Side-chain replacements in a minibinder for a Chloroflexota heme-binding protein

The starting design is a helical minibinder of 75 residues that lays its second helix across the target, a heme-binding protein from Chloroflexota.

Target sequence: MATLTLAEAETILAAAKAKVFEMGAKMSVSVVDPRGDLIGMFRTDGAPWRTPAISRAKAVSSACFGRPSGELTDNAMSPVFRGMMAMEGGHMIPGQGALPVYRDGELVGAVGGSGGTAQQDEDSAQAGIDAVGLKTSA

Starting design: STPAEIKAQVEFLKEQFKLAAGLSKEDLIDLVSYIRLVQRQQGVNDLPKINPEAMTAAELKEELRKGVEEATANL

Structure prediction before any mutation:
């Protein structure tokens, strides 16, 4: 299984950071592989202390379900979904801000932001993924 | 995930499979996605591509059954 490399994650994070600064937001952005393991992260100066964990948890959701984490908001009311979140111990959170990353139709990781508006979080992830020329859907 | 965490994830999934006849299609889609995450965490890299959202409930139940069986064998 191909996964995002560290070099790709660094490019993603640099472009996401540029987008965060352009938007004037104080955010964290996380990049994970298809297992949900963290590859890299940044936290801007002044970003709230929860944003690193939340950015990673949203990215894990996108890696698990292969979908934008915003599409999972209604799923969070299901007892099954709540059970999965409990098994993950807070490392899987639904809600807008993360996107899956696909290379040639294969899931290779995910990117998630936290600290801006919900749309700003997702836009930072999108900017990063665009910079490596990959897709957010299979 | 540590080996203990993976074992707990598999036990959770075994319980959900026992209840699969009573689960909604959306719950089945989510469980199939989750067993696939667990299998990736076990280092399984050669699973056939699937699109759970395009599968029938019967196909999802069979995929969940196979995934649980395989993940259990890898514990």
């Amino acid at each position: 299984m191909a996964t995002l490399t560290l070099a790709e994650a660094e490019t993603i994070l640099a472009a996401a950071k540029a987008k965060v600064f352009e938007m004037g937001a104080k955010m964290s952005v996380s990049v994970v592989d298809p297992r949900g393991d963290l590859i890299g992260m940044f936290r801007t100066d002044g970003a709230p202390w929860r944003t690193p964990a939340i950015s990673r948890a949203k990215a894990v959701s996108s890696a698990c379900f292969g979908r934008p984490s915003g599409e999972l908001t209604d799923n969070a009311m299901s007892p099954v979904f709540r059970g999965m979140m409990a098994m993950e111990g807070g490392h899987m959170i639904p809600g807008q801000g993360a996107l899956p990353v696909y290379r040639d139709g294969e899931l290779v990781g995910a990117v998630g932001g936290s600290g801006g508006t919900a749309q700003q979080d997702e836009d930072s992830a999108q900017a990063g993924i665009d910079a490596v020329g990959l897709k957010t859907s299979a | 995930s540590t080996p203990a965490e993976i074992k707990a994830q598999v036990e959770f999934l075994k319980e959900q499979f026992k209840l699969a006849a009573g689960l909604s299609k959306e719950d089945l889609i989510d469980l199939v996605s989750y067993i696939r995450l667990v299998q990736r965490q076990q280092g399984v890299n050669d699973l056939p591509k699937i699109n759970p959202e395009a599968m029938t409930a019967a196909e999802l139940k069979e995929e969940l059954r196979k995934g649980v069986e395989e993940a259990t064998a890898n514990l």

Binder helix 2 runs from Asp27, beside target Ser78 and Val80, through Tyr34 to Arg40 and Gln41, at the target's Pro34–Arg35 loop. Helix 1 adds Gln9 and Phe12, and a binder loop reaches target Met1, Arg67 and Glu106. The structures and binding effects described here, however plausible, are predictions and not measurements. Each variant is made from, and compared with, the best design so far, called the baseline.

1. Is the Y34A variant a poorer binder than the baseline? Result: Yes, it is predicted to be far poorer. In the middle of helix 2, Tyr34 lies against target Cys64, Met84, Glu88 and Met92 and hydrogen-bonds to Glu88. Alanine has neither ring nor hydroxyl, and the binder can no longer be placed reliably, which suggests that the tyrosine is an anchor.

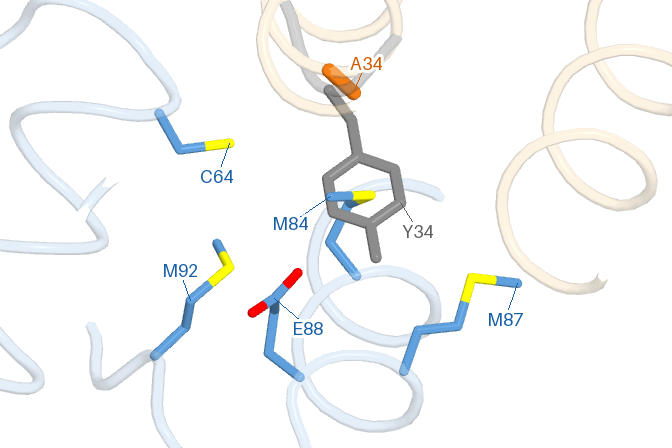
Y34A beside target Cys64, Met84, Glu88 and Met92, with the old side chain gray, the new one orange and target residues blue. Dashes in these pictures mark polar contacts in a single prediction; the text follows the consensus of the predictions, so the two can differ.

2. Do F12D and L31Q leave affinity intact? Result: No, predicted affinity drops steeply. Phe12 on helix 1 covers target Gly83, Met84 and Met87, while Leu31 on helix 2 meets target Val80. The variant finds no convincing binding position. Polar groups probably suit this greasy patch badly, though the blame cannot be apportioned.

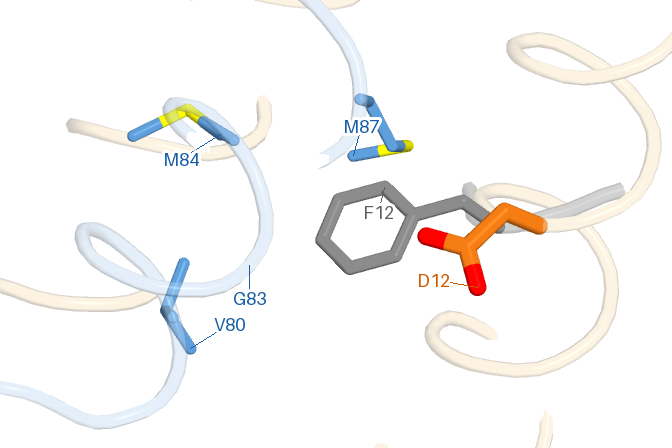
F12D with target Val80, Gly83, Met84 and Met87.

3. Does L37F confer improved recognition of the target? Result: Yes, modelled recognition improves. Leu37 on helix 2 touches target Arg35 and Cys64, and phenylalanine also reaches Gly36. Glycine leaves its backbone exposed, plausibly offering a seat for a flat ring. Binder Asp30 also gains contact with target Phe81. L37F joins the baseline.

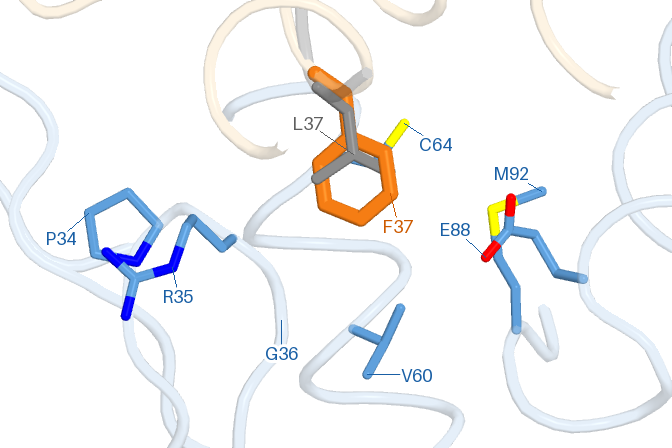
L37F with target Arg35, Gly36 and Cys64.

4. What is the binding outcome of Y34M with Q41R? Result: A predicted reduction. Binder Met34 still meets target Cys64 and Met84 but loses tyrosine's packing and hydrogen bond with Glu88. Binder Arg41 keeps glutamine's hold on target Arg35 and adds a salt bridge to Glu88. That bridge may not repay the loss of tyrosine, but neither replacement is tested alone.

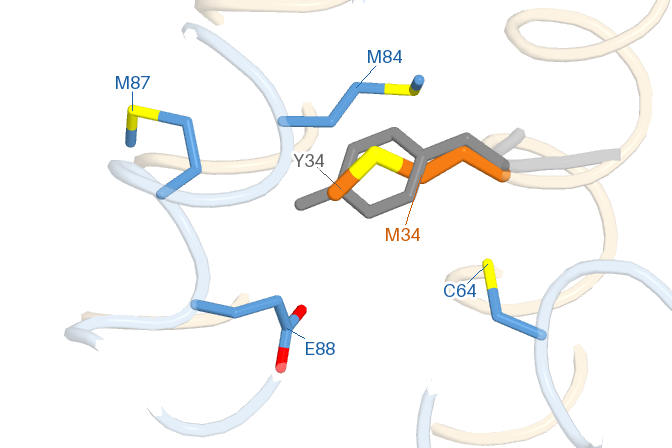
Y34M with target Cys64, Met84 and Glu88.

5. Is the variant with L31E and R40K a poorer binder? Result: Yes, it is computed to be poorer. Binder Glu31 still touches target Val80, putting a charge against a nonpolar surface. Binder Lys40 stays against target Pro34 but lacks arginine's hydrogen bonds to the backbone of Pro34 and Ala63. Either change could be responsible.

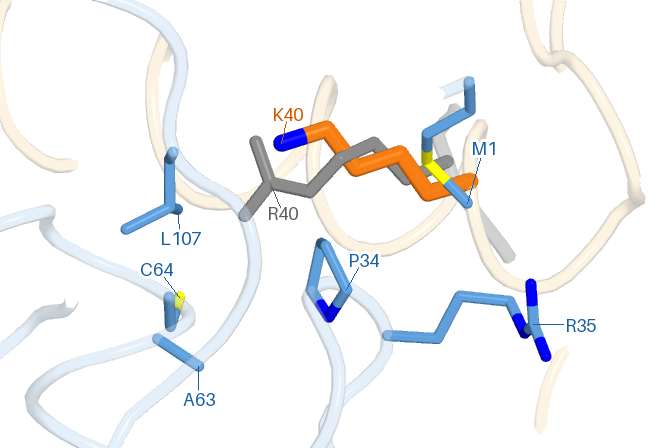
R40K with target Pro34, Arg35 and Ala63.

6. Does E26D leave affinity intact? Result: Yes, expected affinity is about the same. Glu26 on helix 2 has no lasting contact with the target, and the shorter aspartate only grazes target Asn75. Keeping the same charge at the rim apparently disturbs little. The baseline retains Glu26.

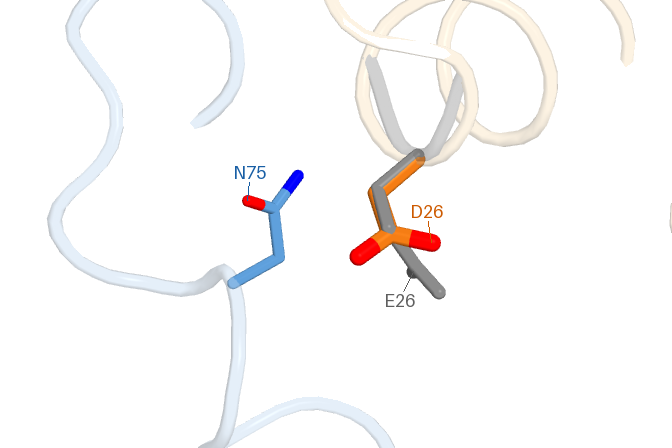
E26D with target Asn75.

7. Do A8V and D27N improve recognition? Result: No, predicted recognition worsens greatly. On helix 1, Val8 only brushes target Met87, as alanine does. Binder Asn27 remains against target Val80 but loses the hydrogen bond to Ser78. A carboxylate accepts a hydroxyl's hydrogen bond more strongly than an amide does, making D27N the likelier cause, although the pairing leaves this unproven.

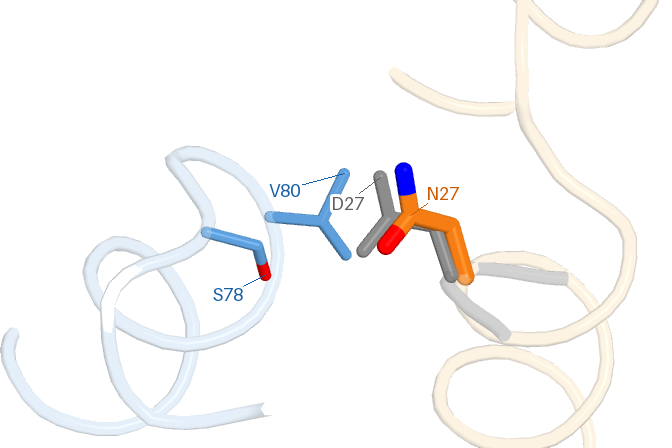
D27N with target Ser78 and Val80.

8. What is the binding outcome of F37R? Result: No meaningful shift is predicted. Binder Arg37 gives up packing against target Arg35 and Gly36, keeps Cys64, hydrogen-bonds to the Arg35 backbone and forms a salt bridge with Glu88. Elsewhere the binder gains contacts with target Asn75 and Val80, while its Arg40 lets go of target Pro34. Gains and losses seem to cancel, and Phe37 stays.

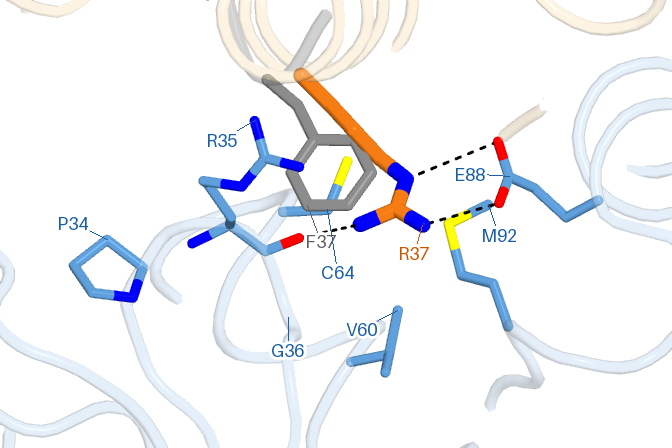
F37R with target Arg35, Gly36, Cys64 and Glu88.

9. Is the variant with L31Y and E53M a poorer binder? Result: Yes, far poorer in the model. Binder Tyr31 reaches target Met84 as well as Val80, while binder Asp27 loses its hydrogen bond to target Ser78. In the binder loop, Met53 touches target Arg67 without glutamate's salt bridge. The bulky ring may unsettle helix 2, but its effect is not isolated.

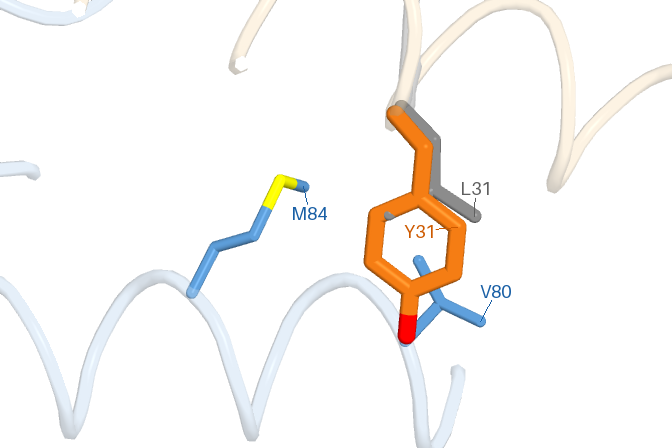
L31Y with target Val80 and Met84.

10. Does R40Y leave affinity intact? Result: Yes, computed affinity is essentially intact. Binder Tyr40 gives up arginine's hydrogen bonds to target Pro34 and Ala63 and leans on Met1, whose backbone now bonds to that of binder Asn45. These new contacts may compensate for the old. Arg40 remains in the baseline.

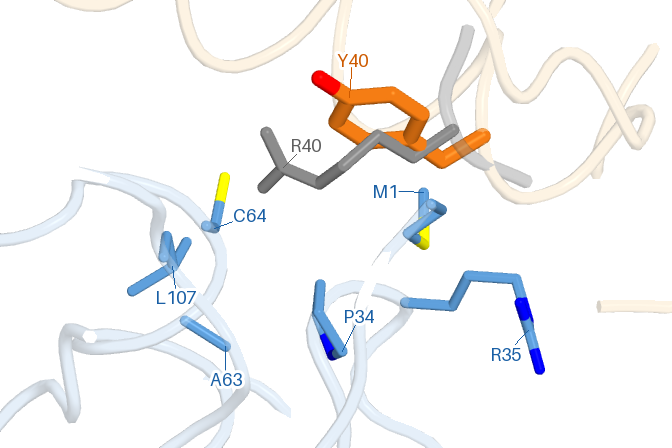
R40Y with target Met1, Pro34 and Ala63.

11. Does F37M confer improved recognition? Result: No, modelled recognition worsens. Like leucine, binder Met37 touches target Arg35 and Cys64 but misses Gly36, and binder Asp30 loses target Phe81. Hydrophobicity alone seems insufficient, since methionine offers neither the ring's coverage nor arginine's polar bonds.

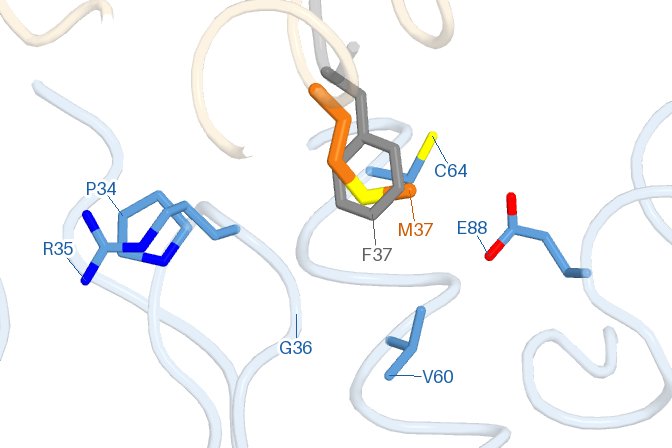
F37M with target Arg35, Gly36 and Cys64.

12. What is the binding outcome of Q9K? Result: A predicted improvement. On helix 1, Gln9 hydrogen-bonds to target Glu88. Lysine makes this a salt bridge and lays its carbon chain along target Met87, so both its charge and its length plausibly help. Binder Asp27 also gains a hydrogen bond to target Asn75, and Tyr34 a contact with target Met92. Q9K is carried forward.

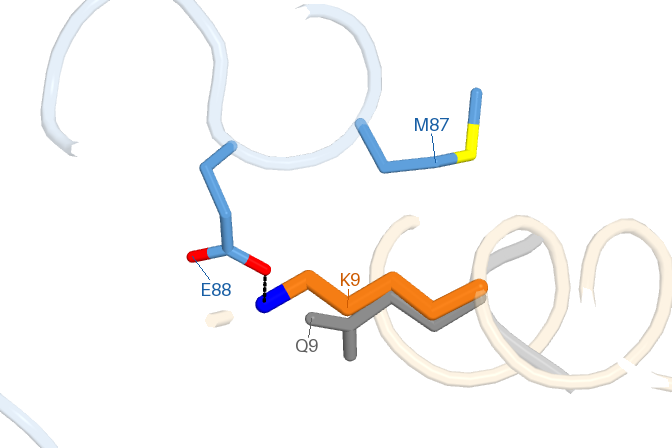
Q9K with target Met87 and Glu88.

13. Is the N74R variant a poorer binder? Result: No, it is predicted to be about equivalent. Position 74 lies on binder helix 3, where neither asparagine nor arginine steadily engages the target, so the added charge presumably has no partner. The baseline is unchanged.

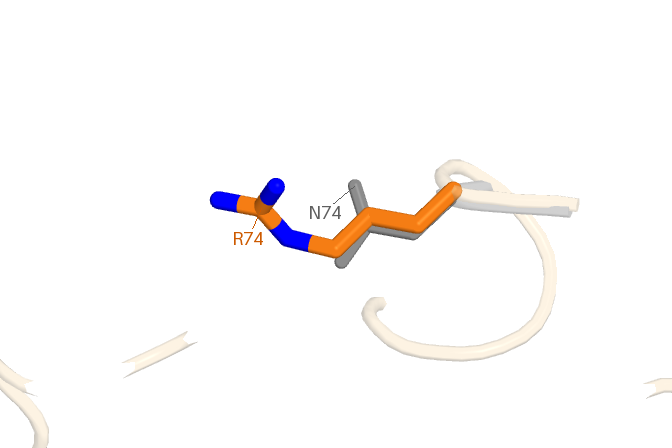
N74R, with no target residue near enough to draw.

14. Does F37L leave affinity intact? Result: No, expected affinity drops. Restoring the binder's original leucine keeps target Arg35 and Cys64 but forfeits Gly36, and binder Lys49 loses its salt bridge to target Glu106. The ring's advantage over leucine thus persists with Lys9 present.

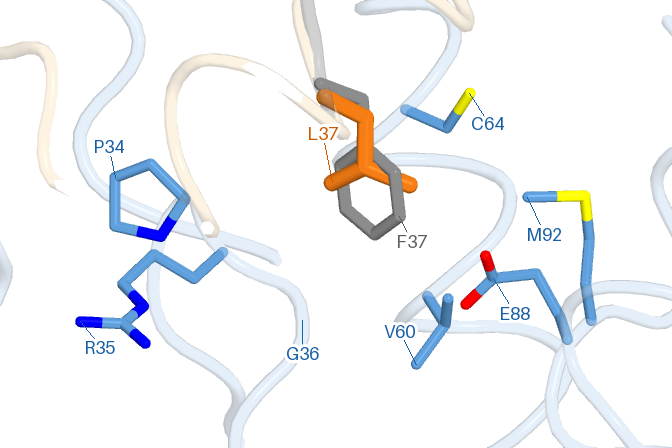
F37L with target Arg35, Gly36 and Cys64.

15. Does F12W improve recognition? Result: No, predicted recognition is largely unaffected. Binder Trp12 covers target Gly83, Met84 and Met87, just as phenylalanine does. The patch appears to accept a larger aromatic ring without offering it any new partner, and Phe12 is retained.

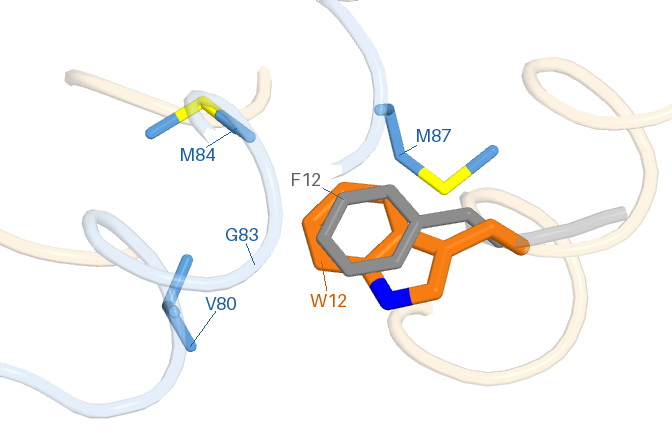
F12W with target Gly83, Met84 and Met87.

16. What is the binding outcome of K9M? Result: A large computed reduction. Binder Met9 preserves the contact with target Met87 but cannot pair with Glu88. Binder Tyr34 and Gln41 also lose packing against target Met92 and Arg35, respectively. Because methionine resembles lysine in size, the comparison points to the charged tip as lysine's main contribution.

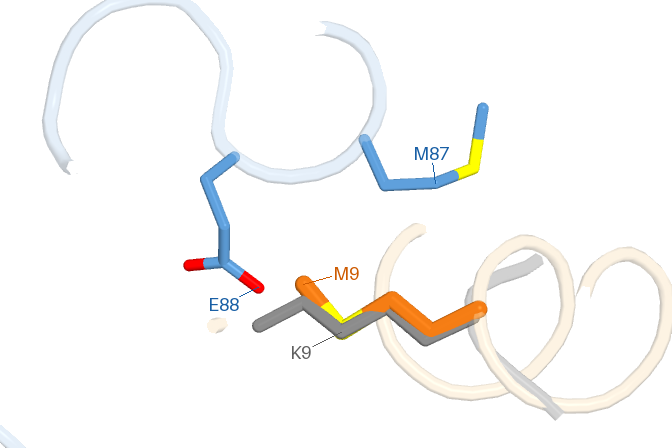
K9M with target Met87 and Glu88.

17. Is the variant with A8Q and S33E a poorer binder? Result: No, it is modelled as roughly equivalent. Binder Gln8 rests more fully on target Met87 than alanine does, and Glu33 on helix 2 meets target Phe65 as serine does. Packing lost at target Met92 and Arg67 may offset any gain. Neither replacement is kept.

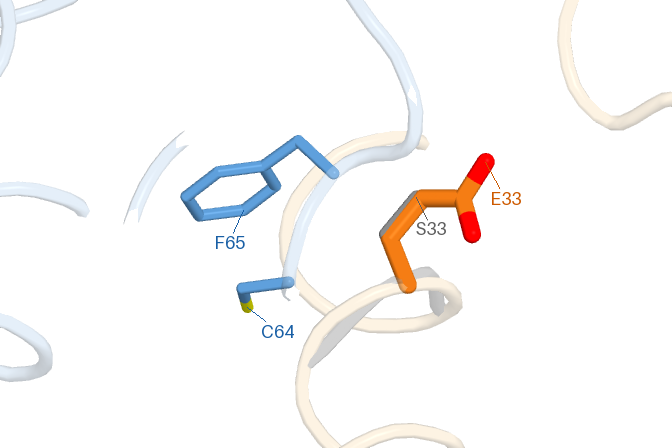
S33E with target Cys64 and Phe65.

18. Do E53Q and K61I leave affinity unchanged? Result: No, predicted affinity actually increases. In the binder loop, Gln53 still touches target Arg67 and gives up the salt bridge, but it also removes a negative charge close to target Glu71. Position 61 on helix 3 has no stable target contact as lysine or isoleucine. Relief of repulsion is a plausible reason, though neither replacement can take sole credit. Both are kept.

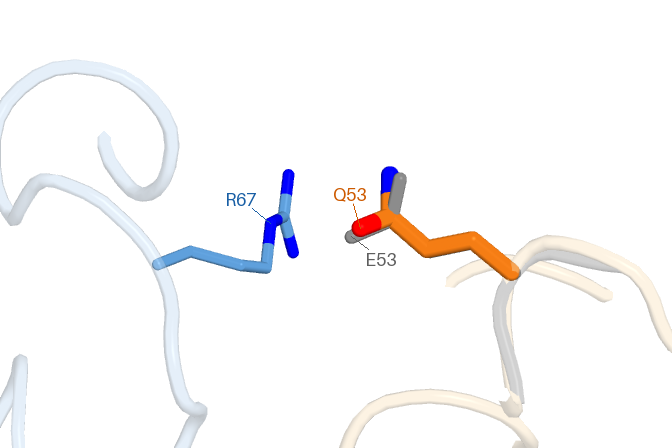
E53Q with target Arg67.

The best design overall carries Q9K, L37F, E53Q and K61I. It has a confidently modelled interface and is predicted to bind far better than the start.

Final design: STPAEIKAKVEFLKEQFKLAAGLSKEDLIDLVSYIRFVQRQQGVNDLPKINPQAMTAAELIEELRKGVEEATANL

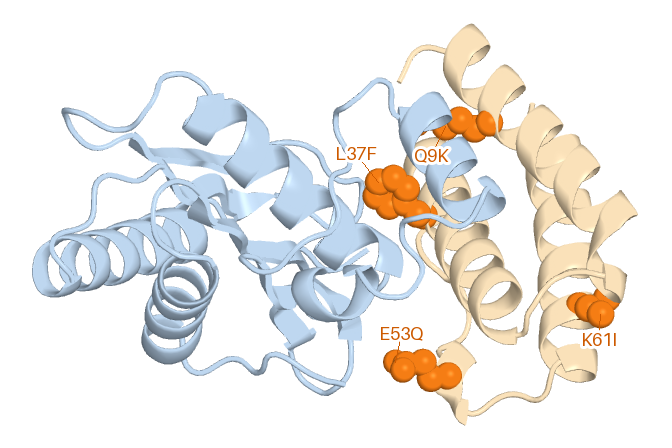
The final complex, with the target pale blue, the binder pale orange and side chains that differ from the start as orange spheres.

What, then, does this target want from a binder? The predictions favor an aromatic core: Tyr34 against target Cys64, Met84 and Glu88, phenylalanine or tryptophan at binder position 12, and Phe37 over target Gly36, where arginine does about as well by polar means. They also favor Lys9 opposite target Glu88. On the less direct evidence of paired replacements, they favor Leu31 on target Val80, Asp27 bonded to target Ser78, and neutral Gln53 near target Arg67 and Glu71.

Binder positions 26, 33 and 74 appear tolerant, and position 40 accepts tyrosine in place of arginine. The predictions argue against removing the ring at 34, using leucine or methionine at 37, or leaving position 9 without a polar tip, and more tentatively against a charge at 12 or a polar or bulky side chain at 31.